# Recognition of an Amycolatopsis transcriptional regulator by a minibinder

The target is a helix-turn-helix transcriptional regulator from Amycolatopsis, or possibly one domain of it. The site spans several helices and a connecting loop, and mixes aliphatic, aromatic and charged side chains.

Target sequence: MTTPSGPDLAAVITLIDEHADKRLSVPELARYARVSVRWLQRRFQEELGVSPNAYIRLTRLRRIHEDLLAGDPEAGCTVEAVTSRWGVRHCGRFAAWYRSHYDELPSATLHRR

Starting sequence of the 63-residue minibinder: PSLSLEARQELLRVLKERSKKSKVPPDEFFVGNYIDVMAAAKKQGFSKEELRQIYEVFVLARQ

The two are predicted to dock like this:
């Protein structure tokens, strides 16, 4: 069992959730959490099996999903606008990644009602 | 405030069920599911201790 002197990983994860805009980076997260980048990378790999950067990208994926569910295409909401809000490029690679998590393309989520 | 045993068991069941349907790498899908569950729990007003316990269940479910 790891007993580091810094914050537990759940607290770091809360910081990601609170700051997951398009500008968040691993060095910035380390600064917010008052830990080293090496500490973050080690702890994320050990406990979650993903890098801190992968976690940030997954958080943005979730936020895109939430915004697409709430979006109204009749009011002009588009997949491109939502992905751009979170700093994610709307492209075929993103759409495939999204589908692997949610079993539908982003456009399908937006137009679901 | 602390999650009941029943709530922990239900969360574990949901996480494992979602993981069986995944086509992505297991760790990435597990983390994606945790993020979804955490967001839902926050909307329902779960305390910081309850959110931390969800994290612990998720880490155990990974094994």
């Amino acid at each position: 069992m790891t007993t580091p002197s810094g914050p537990d990983l759940a607290a770091v994860i809360t910081l990601i959730d609170e700051h997951a805009d398009k500008r968040l980076s691993v060095p910035e997260l380390a600064r917010y959490a008052r830990v080293s980048v090496r500490w973050l990378q080690r702890r994320f790999q050990e406990e979650l099996g993903v890098s801190p950067n992968a976690y940030i990208r997954l958080t943005r994926l979730r936020r895109i999903h939430e915004d697409l569910l709430a979006g109204d295409p009749e009011a002009g909401c588009t997949v491109e606008a939502v992905t751009s809000r979170w700093g994610v490029r709307h492209c075929g690679r993103f759409a495939a990644w999204y589908r692997s998590h949610y079993d539908e393309l982003p456009s399908a989520t937006l137009h679901r009602r | 405030p602390s999650l009941s045993l029943e709530a922990r068991q239900e969360l574990l069941r949901v996480l494992k069920e979602r993981s069986k349907k995944s086509k992505v790498p297991p760790d990435e899908f597990f983390v994606g599911n945790y993020i979804d569950v955490m967001a839902a729990a926050k909307k329902q007003g779960f305390s910081k201790e309850e959110l931390r316990q969800i994290y612990e269940v998720f880490v155990l479910a990974r094994q």

All structures and binding outcomes here are computed, not measured. Each design is compared with the reference, the best variant up to that point, beginning with the starting sequence. Mutations always belong to the binder, and target residues are identified as such.

## 1. A39L and R52K

Predicted affinity with A39L and R52K is severely compromised. In the reference, A39 on helix 2 grazes target E66, and R52 on helix 3 forms a salt bridge with target D8. The mutant has no reliable docked structure. Leucine may crowd a polar edge, or lysine may pair less well, but the effects cannot be separated. Neither mutation is kept.

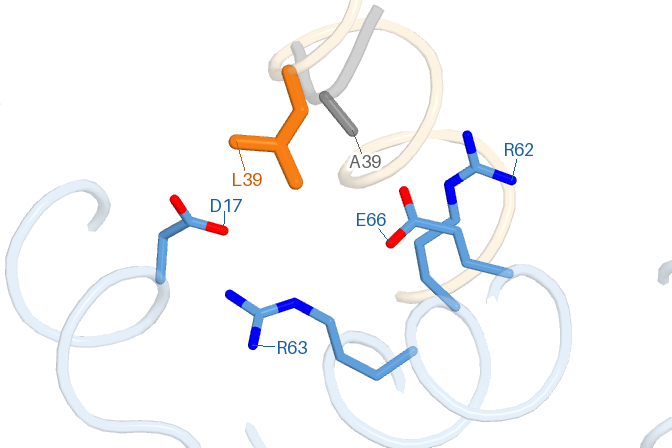
A39L overlaid on the reference pose near target D17, R62, R63 and E66, with the old side chain gray, the new one orange and target residues blue. These views use one predicted model apiece and draw its polar contacts as dashes; the text follows the consensus of the predictions, so the two can differ.

## 2. I35N

The thing to know about I35N is that it greatly weakens the modelled interaction. I35, on helix 2, lies against target Y55, L58, T59 and R62, and with asparagine no convincing complex emerges. An amide probably pays to shed its water on this largely nonpolar patch and gains little in return. Isoleucine stays.

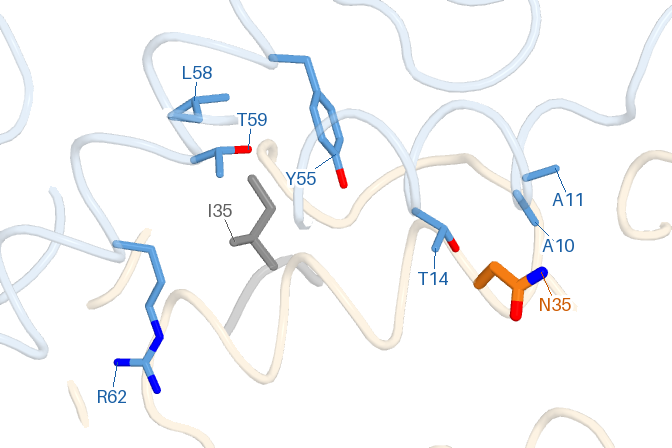
I35N overlaid on the reference pose, with target residues including Y55, L58, T59 and R62.

## 3. Y55H

The Y55H mutant is expected to bind more avidly than the reference. The tyrosine on helix 3 contacts target A10, I13 and L48 and hydrogen-bonds to target E47. Histidine keeps that bond while resting against target L9 and A10. Binder V59 now meets target E47, and binder R62 reaches target G49 and the Q45 backbone, suggesting that the smaller ring lets the helix settle better. This design becomes the reference.

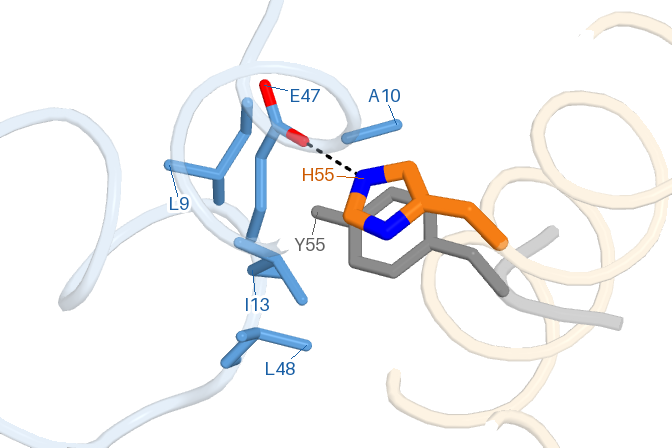
Y55H beside target L9, A10, I13, E47 and L48.

## 4. D36G

If D36G is applied, computed binding goes down. D36 on helix 2 lies against target R62 and forms a salt bridge with it, whereas glycine scarcely reaches it. The lost charge pair is the likely cost, perhaps compounded by glycine's poor helix propensity. Aspartate is retained.

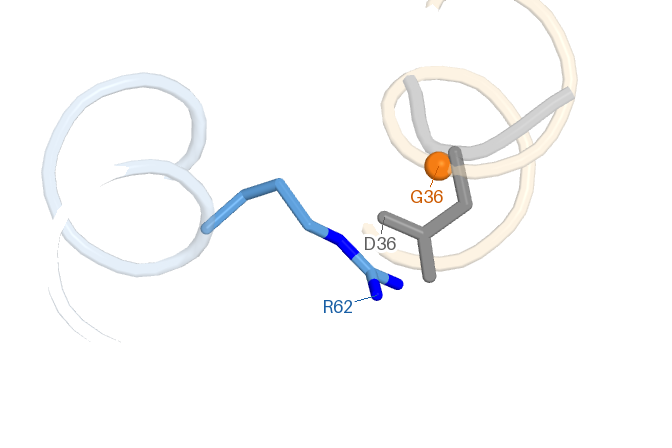
D36G beside target R62.

## 5. Y34A and R62Q

With Y34A and R62Q, predicted affinity falls sharply. Y34 on helix 2 covers target I13, L48 and Y55. Binder R62 on helix 3 runs along target E47 to G49 and hydrogen-bonds to the backbone of target Q45 to E47. No dependable pose survives the shortening of both side chains, and either loss could be responsible. The reference stands.

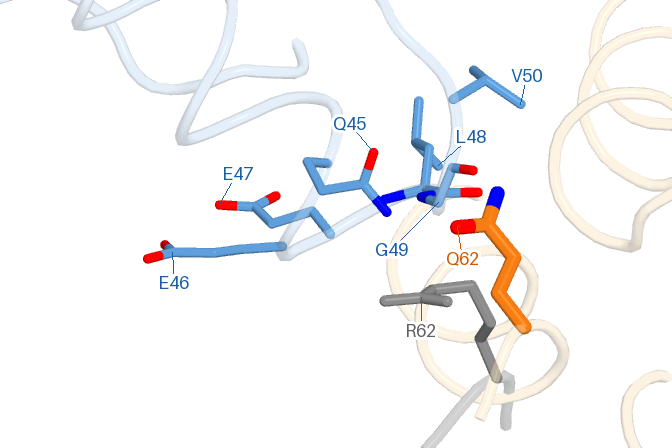
R62Q overlaid on the reference pose, alongside target Q45 through V50.

## 6. K48E

K48E leaves the modelled interaction essentially alone. Neither lysine nor glutamate at this helix 3 position makes lasting contact with the target, which probably explains why charge reversal is tolerated. Elsewhere, binder K43 gains a salt bridge to target E66, while binder R62 loses its bond to target Q45 and its packing against target E47. The reference is unchanged.

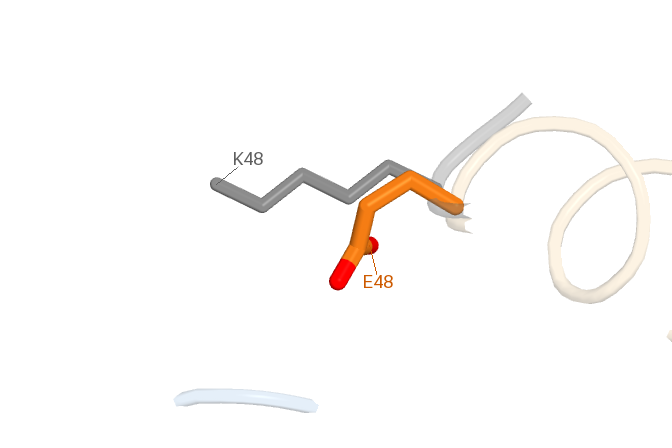
K48E, with no target residue near enough to be drawn.

## 7. E28D and H55F

The mutant carrying E28D and H55F is predicted to bind far less avidly than the reference. E28 on helix 2 touches target L58 and hydrogen-bonds to target W97 and H101, while H55 bonds to target E47. Aspartate has less reach, and phenylalanine has no polar group, so either anchor may fail. The mutant cannot be placed with confidence and is set aside.

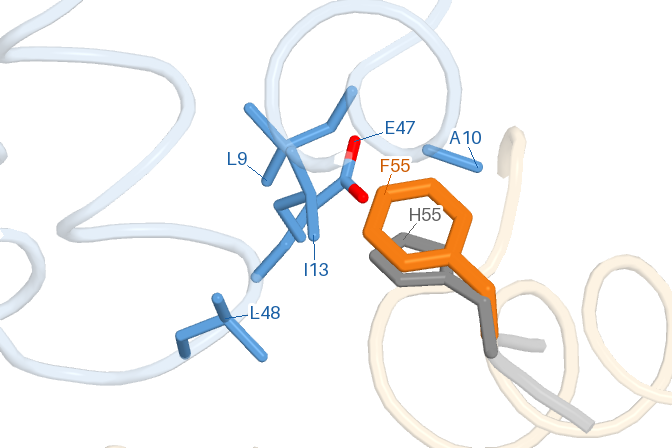
H55F overlaid on the reference pose near target L9, A10, I13, E47 and L48.

## 8. R62I

If R62I is applied to the binder, predicted binding goes up. Arginine's hydrogen bonds to the backbone of target Q45 to E47 give way to a simple nonpolar contact with target L48. Binder D27 also gains contact with target V50, while H55 leaves target L9. Exposed hydrogen bonds compete with water, so a less flexible hydrophobic side chain may be worth more here. This design becomes the reference.

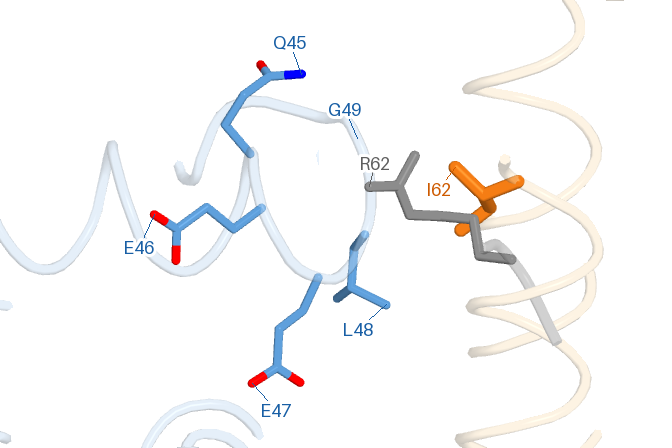
R62I alongside target Q45 through G49.

## 9. I62V

Predicted affinity with I62V is compromised. Both side chains touch target L48, so the contact partner alone does not explain the difference. Valine, one carbon smaller, presumably buries less surface. Isoleucine stays.

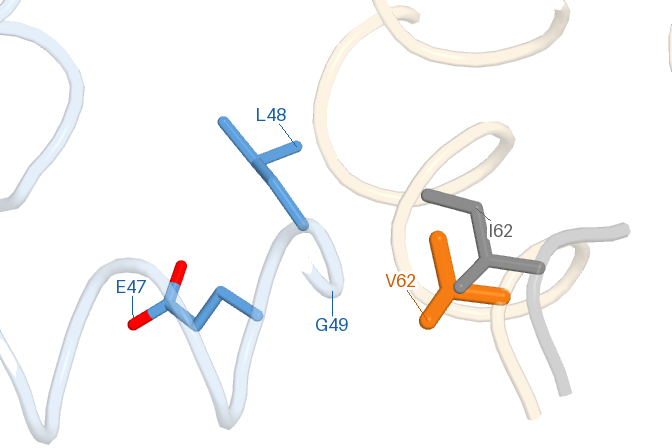
I62V beside target E47, L48 and G49.

## 10. E28S and G32W

Together, E28S and G32W greatly weaken the computed interaction. Serine loses the hydrogen bonds to target W97 and H101 and only brushes target L58. On the same helix, the backbone bond from G32 to target R62 is replaced by tryptophan packing against target L58, L61, R62, H101 and Y102. Binder D27 and I35 lose target V50 and T59 respectively, hinting that helix 2 shifts. Both mutations are dropped.

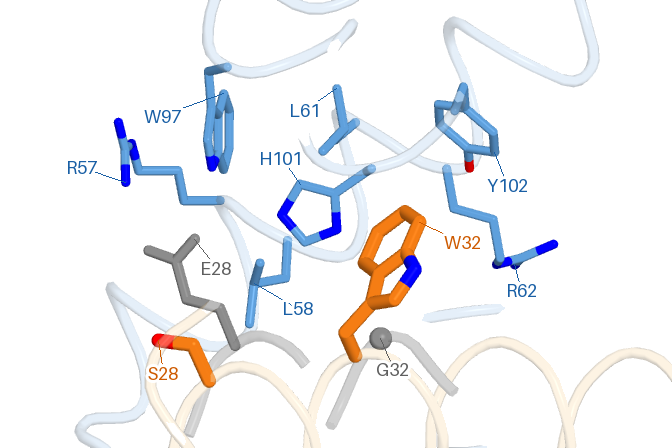
G32W and E28S among target L58, L61, R62, W97, H101 and Y102.

## 11. Y34F

The Y34F mutant is expected to bind much less avidly than the reference. The ring still lies against target I13 and Y55, but binder H55 loses its hydrogen bond to target E47. The hydroxyl may support that polar arrangement indirectly, although the contacts do not fully explain so large an effect. Tyrosine is retained.

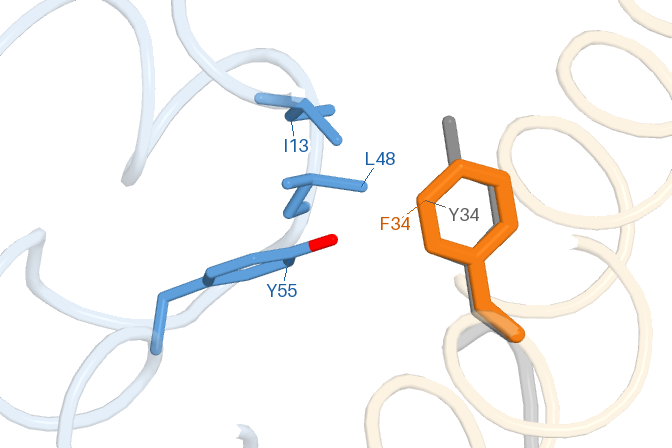
Y34F beside target I13, L48 and Y55.

## 12. G32Y

If G32Y is applied, modelled binding drops steeply. Tyrosine touches the same target residues as tryptophan in design 10 and adds a hydrogen bond to target Y102, yet the backbone bond to target R62 disappears again. Here the large ring is the only change. Glycine probably permits a close approach that extra side-chain contacts cannot replace, and it stays.

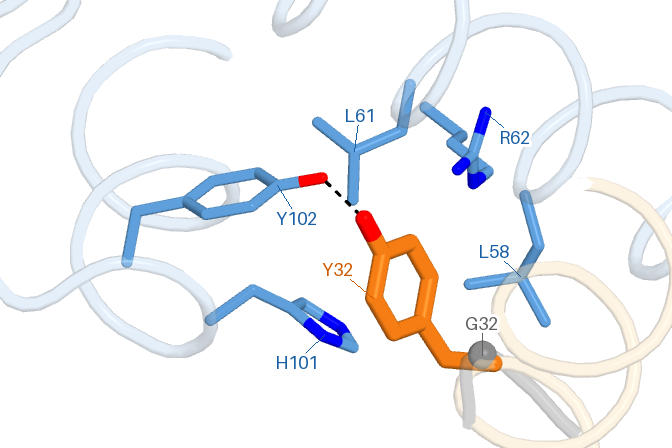
G32Y among target L58, L61, R62, H101 and Y102.

## 13. D27L and V31S

Predicted affinity with D27L and V31S is heavily reduced. On helix 2 of the reference, D27 touches target V50, and V31 nestles among target L48, V50, Y55 and L58. The mutant finds no trustworthy binding mode. A hydroxyl may be costly in that nonpolar setting, but replacing the aspartate could also matter. Neither mutation is carried forward.

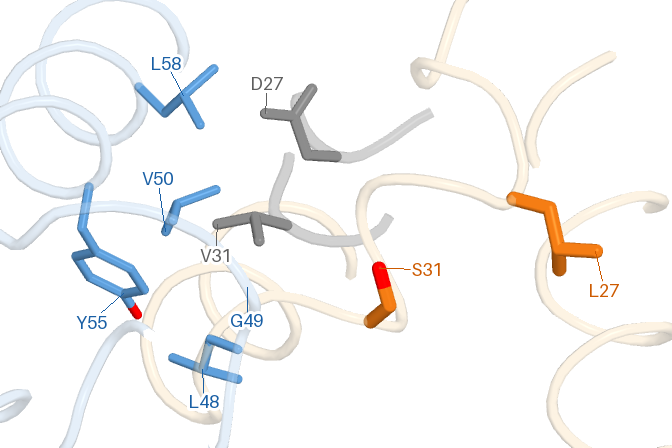
V31S and D27L overlaid on the reference pose near target L48, G49, V50, Y55 and L58.

## 14. E56R

The thing to know about E56R is that it weakens the predicted interaction by a wide margin. E56 on helix 3 only skims target M1, and arginine finds no steady partner. Binder R52 even gains a salt bridge to target D8, and H55 regains target L9. These contacts do not account for the loss. The reference stands.

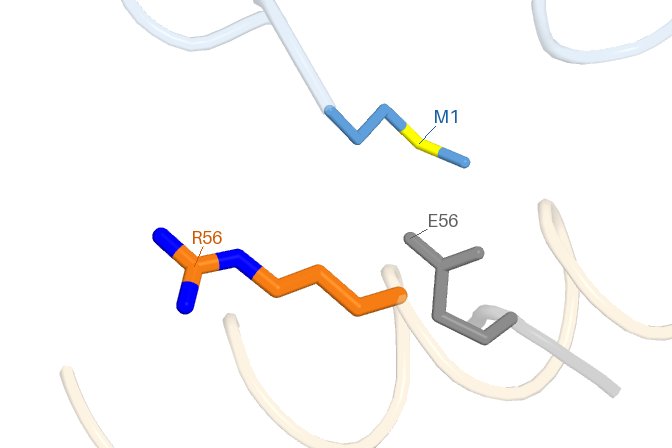
E56R near target M1.

## 15. E28I and I35V

The mutant with E28I and I35V is expected to bind far less avidly than the reference. Isoleucine at 28 cannot hydrogen-bond to target W97 and H101, and valine at 35 offers less surface to the patch around target L58. No reliable complex is obtained, and the share of each mutation is unknown. Both are rejected.

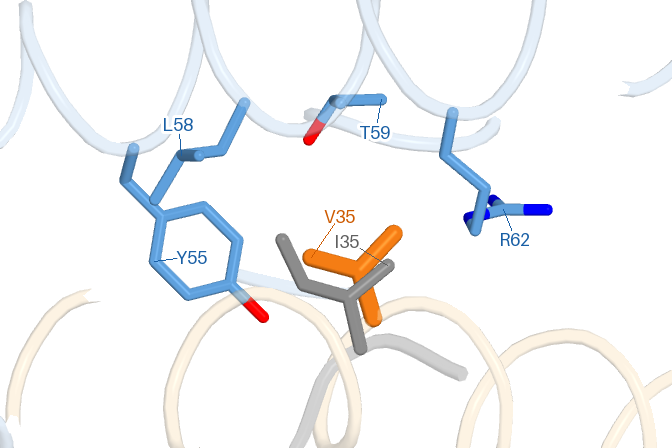
I35V beside target Y55, L58, T59 and R62.

## 16. V31A and K48E

If V31A and K48E are applied, computed binding goes up. Of valine's contacts with target L48, V50, Y55 and L58, alanine keeps only V50, while binder I62 gains target E47. Binder E48 again has no steady partner. Because K48E alone is about neutral on an earlier reference, V31A is the likelier contributor, perhaps by easing a tight fit or stabilizing the helix. Both mutations are kept.

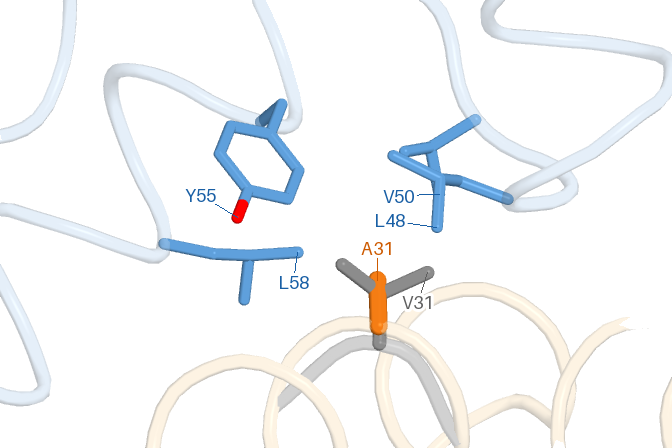
V31A among target L48, V50, Y55 and L58.

## The resulting interface

Design 16 is the best of the series. It combines V31A, K48E, Y55H and R62I, and its predicted binding is far better than that of the start.

Final sequence: PSLSLEARQELLRVLKERSKKSKVPPDEFFAGNYIDVMAAAKKQGFSEEELRQIHEVFVLAIQ

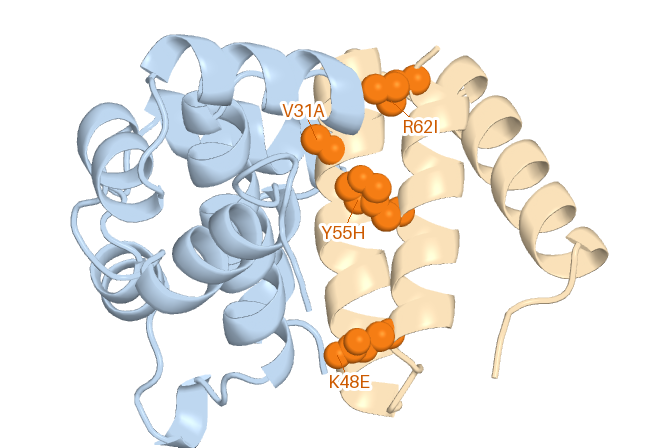
The whole final complex, with the target pale blue, the binder pale orange and the side chains that differ from the start as orange spheres.

The predictions favor an interface centered on helix 2. Position 35 calls for a hydrophobic side chain such as isoleucine against target Y55 and L58, and position 34 for tyrosine, hydroxyl included. Small residues suit the positions nearby, with glycine at 32 and probably alanine at 31. Acidic side chains flank this core: D36 pairs with target R62, and E28 bonds to target W97 and H101, although E28 is never varied alone.

On helix 3, the predictions favor histidine at 55, bonded to target E47, and isoleucine at 62, against target L48. Glutamate is preferred to arginine at 56 for unclear reasons, while position 48 accepts either charge. The changes to avoid are an aromatic ring at 32, a polar amide at 35, removal of the hydroxyl at 34 or the carboxylate at 36, and trimming position 62 to valine. On this target, modelled binding appears to depend more on fit than on added contacts.